# An antibody interface with LYR motif-containing protein 2

The target was LYR motif-containing protein 2 from Pyroglyphidae, possibly a single domain of it. The site was largely helical, mixing nonpolar and charged side chains, and the binder was an antibody Fv.

Target sequence: MSRRRLQDNTLSLFHFIRRQRTLSLYRQFFRLIQKIDNKQQRMEIRNWIREEFYNMKHITDKELIDMNLTRGNNALKELENFLRQSHAFKD

Starting Fv: VH: QVQLKESGPGLVAPSQSLSITCTVSGLSMTDRIINWVRQPPGKGLEWLGMIILENMTIYNSTLKSRLSISKDNSKSQIFLKMNSLQTIDDARYYCVRLRLLTNQFDYWGQGTLVTVSA VL: QAVVTQESALTTSPGETVTLTCRSSTGAVTDGHAANWVQEKPDHLFTGLIGATSSRLPGVPARFSGSLIGDKAALTITGAQTEDEAIYFCALEHSFKSVFGGGTKLTVL

Here is the predicted structure of the unmutated complex.
Amino acid sequence: MSRRRLQDNTLSLFHFIRRQRTLSLYRQFFRLIQKIDNKQQRMEIRNWIREEFYNMKHITDKELIDMNLTRGNNALKELENFLRQSHAFKD
Amino acid sequence: QVQLKESGPGLVAPSQSLSITCTVSGLSMTDRIINWVRQPPGKGLEWLGMIILENMTIYNSTLKSRLSISKDNSKSQIFLKMNSLQTIDDARYYCVRLRLLTNQFDYWGQGTLVTVSA
Amino acid sequence: QAVVTQESALTTSPGETVTLTCRSSTGAVTDGHAANWVQEKPDHLFTGLIGATSSRLPGVPARFSGSLIGDKAALTITGAQTEDEAIYFCALEHSFKSVFGGGTKLTVL
Repeated sequence: MSRRRLQDNTLSLFHFIRRQRTLSLYRQFFRLIQKIDNKQQRMEIRNWIREEFYNMKHITDKELIDMNLTRGNNALKELENFLRQSHAFKD
Repeated sequence: QVQLKESGPGLVAPSQSLSITCTVSGLSMTDRIINWVRQPPGKGLEWLGMIILENMTIYNSTLKSRLSISKDNSKSQIFLKMNSLQTIDDARYYCVRLRLLTNQFDYWGQGTLVTVSA
Repeated sequence: QAVVTQESALTTSPGETVTLTCRSSTGAVTDGHAANWVQEKPDHLFTGLIGATSSRLPGVPARFSGSLIGDKAALTITGAQTEDEAIYFCALEHSFKSVFGGGTKLTVL
């Protein structure tokens, strides 16, 4: 097995694992969005988050993917805090 | 293809209110986060605030009492209002799109110059 | 409120590597600050370069890279070009609120 083929397989596994982490984060955003009482606000935030993740899927650099996941986790927490303070959640 | 264009009054009297409109073309407003940023003459940039949804805005803490950001999705417009202007508010005002997951300011308007004079 | 500090001016030559830094008054810069880099050219032409510490915008030349070096965010230009002469602003983010630095004037001679 050549050194190049081993490096290619490692890169593919890295991207597969990061895609799973990205999908997990995407689901967490959607679970948060479902808590929002106003239907129009839910739709707007859902469309916003979908576009942000769609744009991110074009990024293949592994360092950038990790940075975007770290930023995304922080943004999820801050968005939840903001929505709670704005009384956006169902009861 | 994406364009942001600011339109403002140019000249404002002291103690009066400023209103600036950002018109967005080439994108749906329901999918975009717009920020306001200003640059005083010969100085650096100052972030003013951002709007996520009609009633979900975040402001620069030191300016919050004077700022209001709103939007009209049907007109593809975002509005900045600032009260009680003084000469320290002289600046070129920009609307800028922010990407959430990459934290990139990727589209900038050309800015509109606002001068506060008696 | 945090103060974000940048070098006021730096000089480099074509082909050289130059690093601009971005420091926070509140402590070390981390990935949580989501450092942003923006280029200003005449007349008031702003172009985004980097967000989230290291995420390069589409169309930005590969010679621009972002990182954390020690307690600071850094923009590195590997093989500077004459057209890279500009003012570079960083911004650090906390709880969706951004704070810009004063800008670094980069001269390429």

All structures and binding outcomes were computed from modelled interfaces rather than measured. H: and L: mark heavy- and light-chain residues, numbered sequentially along each chain, and target residues carry no prefix. Each variant was compared with its parent, the best design up to that point.

## The acidic patches

The L:S95N mutation replaced a CDR-L3 serine that hydrogen-bonded to Glu78. The predicted verdict on binding was favorable, and the variant became the parent. The asparagine engaged Glu78 through a backbone hydrogen bond, and neighboring L:Phe96 reached Phe82, suggesting a better-seated loop.

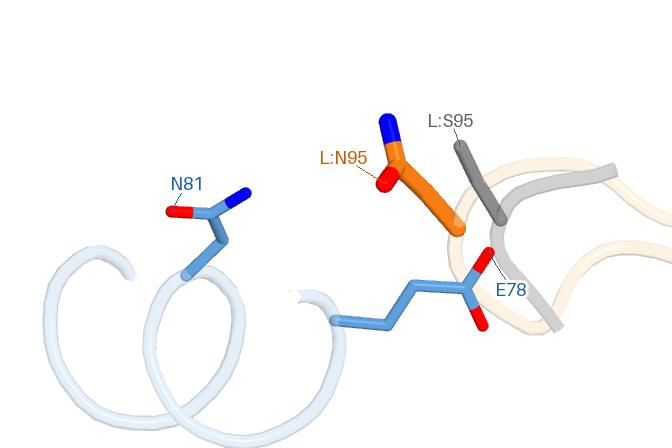
L:S95N near Glu78 and Asn81, with the old side chain gray, the new one orange and target residues blue. Only one of the repeated predictions is pictured each time, with dashes for its possible hydrogen bonds; the description keeps to bonds found in a majority of the models.

H:R99I removed a CDR-H3 arginine that formed a salt bridge with Glu52 and lay against Asn55. It tightened the binder's predicted hold and was retained. The isoleucine merely grazed Glu52, so the salt bridge appeared dispensable, but the contacts did not explain the gain.

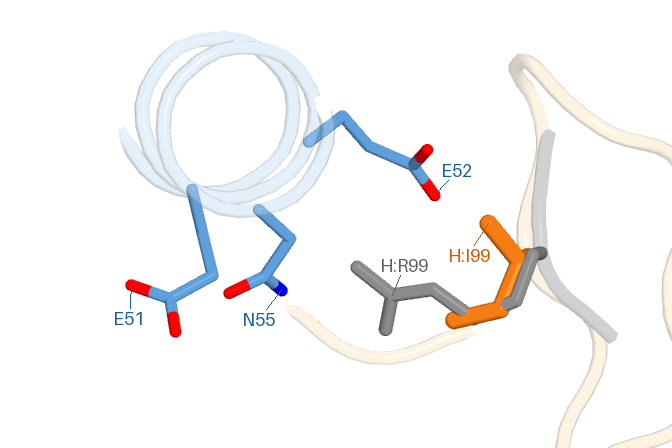
H:R99I with Glu51, Glu52 and Asn55.

In CDR-H1, H:D31Y replaced an aspartate that touched Asn47 and Trp48, close to the like charge of Glu51. According to the model, binding increased, and the mutation was kept. The tyrosine spread across Glu44, Asn47, Trp48 and Glu51 and hydrogen-bonded to Asn47. Relieved repulsion and a broad aromatic surface probably both helped.

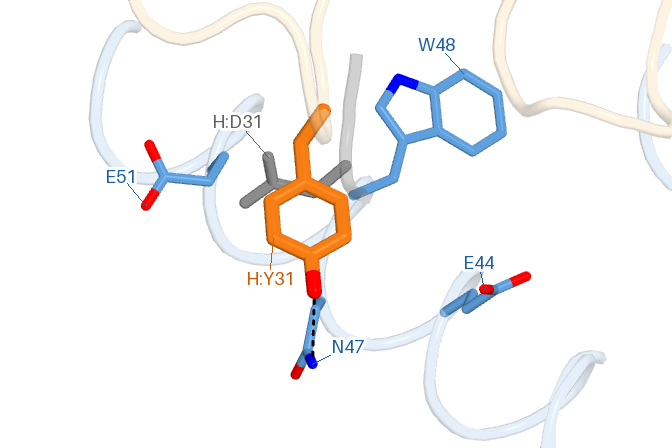
H:D31Y with Glu44, Asn47, Trp48 and Glu51.

## The flanks of Arg71 and Phe82

L:A34F enlarged a CDR-L1 alanine that only brushed Arg71. The computed verdict was strongly unfavorable, and the parent stood. The ring rested against Arg71, but H:Tyr31, H:Met56 and H:Leu100 lost contacts with Glu44, Trp48 and Glu52, respectively. Despite new contacts elsewhere, the bulk may have unsettled the heavy chain's fit.

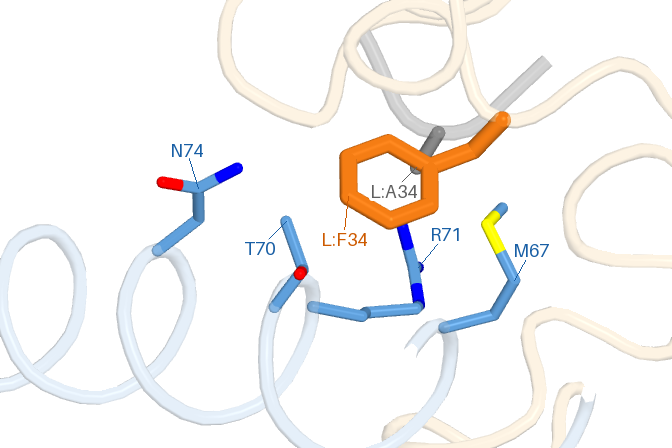
L:A34F with Met67, Thr70, Arg71 and Asn74.

H:I58N+L:F96G altered an isoleucine touching Phe82 and a phenylalanine that covered Glu78, Leu79 and Phe82, with a backbone hydrogen bond to Glu78. The predicted hold became far looser, and the pair was discarded. The variant could not be placed reliably. Lost hydrophobic cover was a plausible cause, although neither mutation was tested alone.

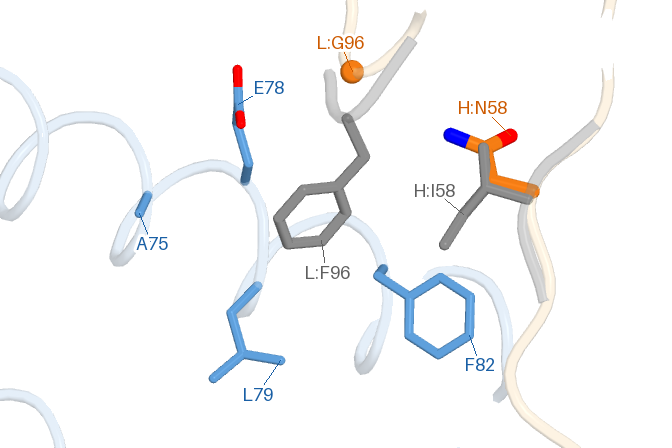
H:I58N+L:F96G overlaid on the parent's pose, with Ala75, Glu78, Leu79 and Phe82.

L:D31E+L:S55D changed an aspartate lying against Met67 and a serine hydrogen-bonded to Asn68. Modelled binding increased, and both mutations were carried forward. The longer L:Glu31 met Thr70 instead, while L:Asp55 scarcely reached Asn68. These contacts offered no clear explanation, and neither mutation could be credited separately.

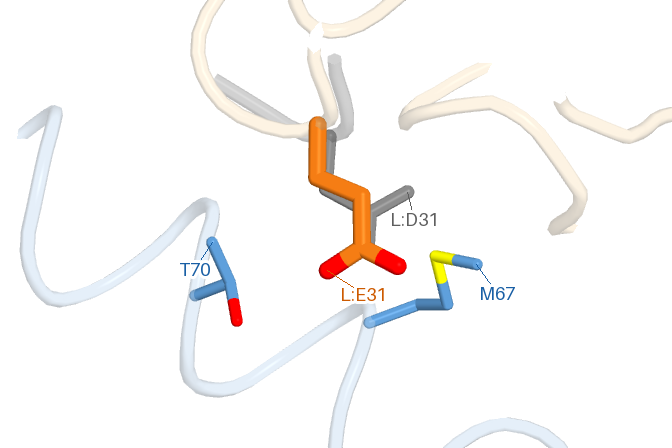
L:D31E with Met67 and Thr70.

## Trp48 and the center of the site

In CDR-H2, H:I52V+H:T57K replaced an isoleucine resting on Trp48 and a threonine at the fringe of Phe82. The predicted verdict was favorable, making this the new parent. The valine kept Trp48, and the lysine stayed peripheral. Elsewhere, H:Asn55 reached Gln41, H:Met56 reached Leu79 and L:Asp55 hydrogen-bonded to Asn68, while L:Phe96 left Phe82. The pair may have acted by subtly resettling the loops.

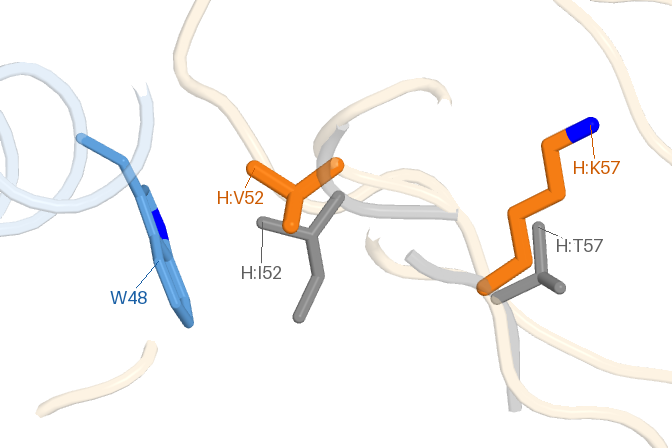
H:I52V+H:T57K with Trp48.

H:L100T replaced a CDR-H3 leucine that nestled against Trp48, Glu52 and Ala75 and made backbone hydrogen bonds to Glu52 and Arg71. The expected hold loosened greatly, and leucine was kept. Threonine preserved those bonds and the Trp48 contact and added a hydrogen bond to Glu52, but no longer reached Ala75. The added polar bond apparently could not replace nonpolar filling.

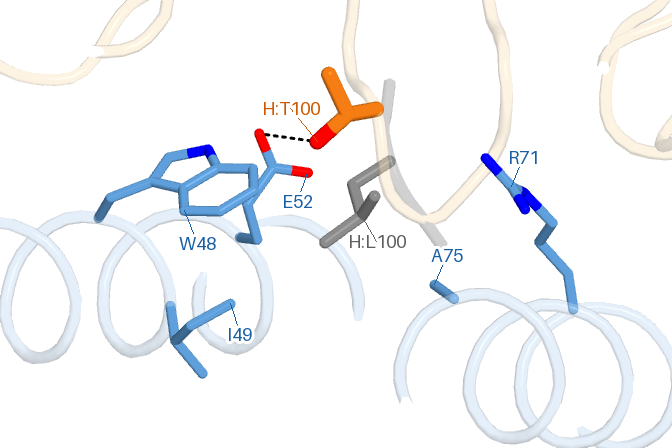
H:L100T with Trp48, Ile49, Glu52, Arg71 and Ala75.

L:E93P removed a glutamate that formed a salt bridge with Arg71 while lying near the like-charged Glu78. According to the model, binding fell sharply, so the mutation was dropped. Proline touched Arg71 without balancing its charge, and H:Asn103 and L:Ala52 lost their contacts with it. The salt bridge probably outweighed the nearby repulsion, though proline may also have distorted the loop.

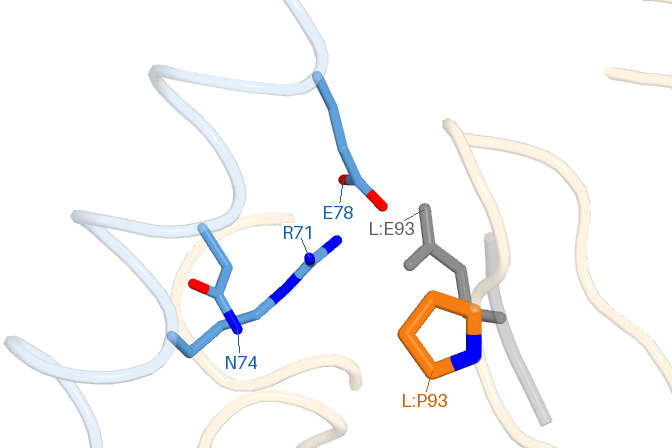
L:E93P with Arg71, Asn74 and Glu78.

H:L101Y exchanged a leucine bounded by Glu52, Phe53, Met56 and Met67. The computed verdict was strongly unfavorable, and the parent remained. No dependable binding arrangement emerged, perhaps because a long, hydroxyl-tipped ring could not fit this largely nonpolar space.

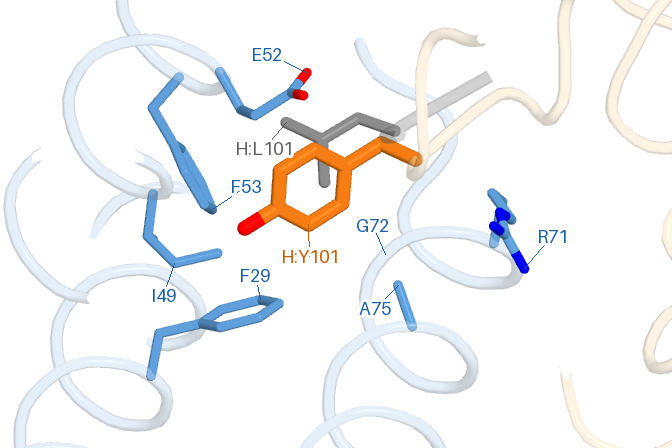
H:L101Y overlaid on the parent's pose, with Phe53, Glu52, Ile49 and Arg71 among its surroundings.

## The heavy-chain loops along the helices

H:L53Y altered a CDR-H2 leucine lying along Glu44 and Ile45. It left the predicted hold looser and was not adopted. Tyrosine touched the same residues, while H:Asn55 lost Gln41, so the larger ring seemed to disturb its neighbor without finding new partners.

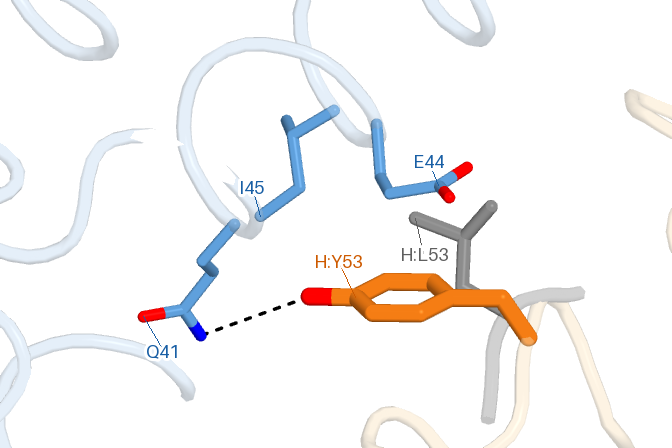
H:L53Y with Gln41, Glu44 and Ile45.

H:Y31L+H:N103Y replaced the tyrosine spanning Glu44, Asn47, Trp48 and Glu51, together with an asparagine against Arg71. Modelled binding decreased greatly, and both mutations were rejected. The position of the Fv became uncertain. Losing the tyrosine's ring and hydrogen bond, crowding Arg71, or both could have been responsible.

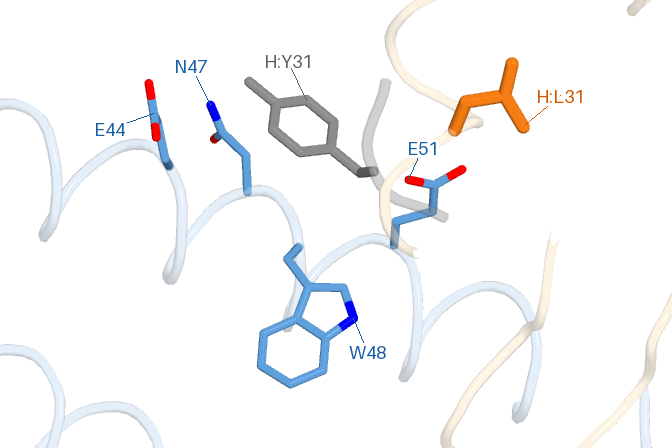
H:Y31L with Glu44, Asn47, Trp48 and Glu51.

H:L101I substituted an isomer for the leucine among Glu52, Phe53, Met56 and Met67. The predicted verdict was unfavorable, and leucine stayed. Isoleucine kept Phe53 and Met56 and gained Gly72, but lost Glu52 and Met67, while L:Asp55 parted from Asn68. Taken with the tyrosine variant, this suggested that the position depended on shape as well as hydrophobicity.

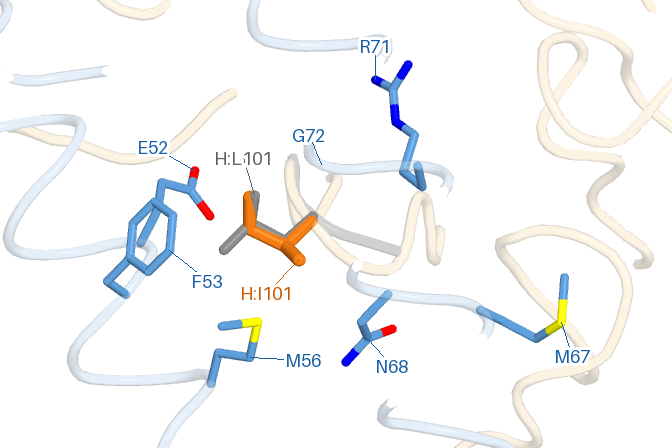
H:L101I with Glu52, Phe53, Met56, Met67 and Gly72 among its neighbors.

## The light-chain loops at Glu78 and Asn68

L:H94K+L:F96K replaced a histidine in marginal contact with Glu78 and the phenylalanine, which by then touched Trp48, Glu78 and Leu79. The computed hold was much looser, and the pair was set aside. The model found no convincing placement. Any attraction between the lysines and Glu78 may have been too small to offset the missing ring.

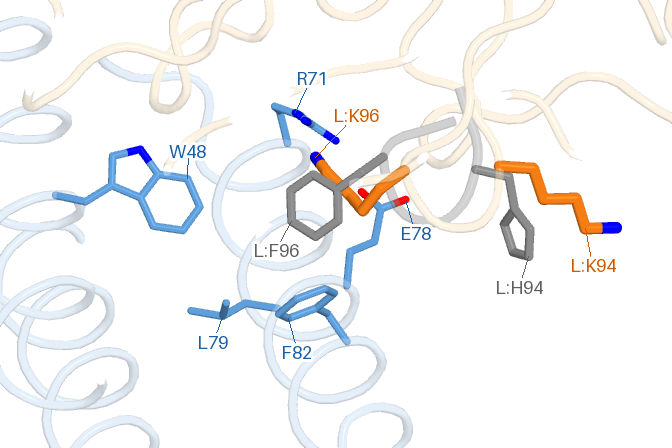
L:H94K+L:F96K overlaid on the parent's pose, with Trp48, Arg71, Glu78, Leu79 and Phe82.

L:D55T+L:F96K changed the same phenylalanine along with the aspartate hydrogen-bonded to Asn68. According to the model, binding decreased markedly, and the parent was retained. The pose shifted, with L:Thr55 meeting Leu64 and H:Tyr31 losing its hydrogen bond to Asn47. L:Lys96 formed a salt bridge with Glu78 but left Trp48 and Leu79. Every variant lacking L:Phe96 had fared poorly in the predictions, which implicated the ring, although each carried a second mutation.

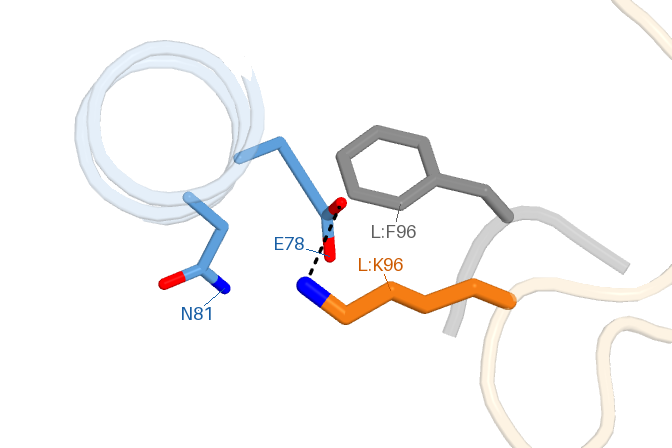
L:F96K with Glu78 and Asn81, the parent overlaid on the variant's pose.

## The interface as a whole

The best design carried H:D31Y+H:I52V+H:T57K+H:R99I+L:D31E+L:S55D+L:S95N. It was predicted to bind far better than the starting Fv, through a confidently modelled interface.

Final Fv: VH: QVQLKESGPGLVAPSQSLSITCTVSGLSMTYRIINWVRQPPGKGLEWLGMIVLENMKIYNSTLKSRLSISKDNSKSQIFLKMNSLQTIDDARYYCVRLILLTNQFDYWGQGTLVTVSA VL: QAVVTQESALTTSPGETVTLTCRSSTGAVTEGHAANWVQEKPDHLFTGLIGATSDRLPGVPARFSGSLIGDKAALTITGAQTEDEAIYFCALEHNFKSVFGGGTKLTVL

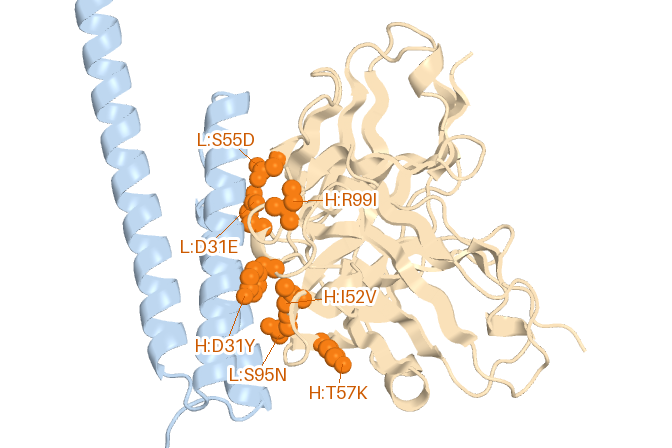
The final complex, with the target pale blue, the binder pale orange and the mutated side chains shown as orange spheres.

The predictions favored a closely fitted nonpolar center, with H:Leu100 between Trp48 and Ala75 and H:Leu101 against Phe53, Met56 and Met67. Around it, they favored tyrosine over aspartate at H:31 beside Asn47 and Glu51, leucine at H:53 on Ile45, and probably an aromatic ring at L:96 over Trp48 and Leu79. Arg71 was best served by an acidic partner at L:93 and a small neighbor at L:34. Asparagine suited L:95 near Glu78 and Asn81, and isoleucine was preferred to arginine at H:99. The changes to avoid were added bulk at L:34, H:53 or H:101, loss of the charge pair with Arg71, and the exchange of well-fitted nonpolar side chains for polar ones, even where a new hydrogen bond or salt bridge formed.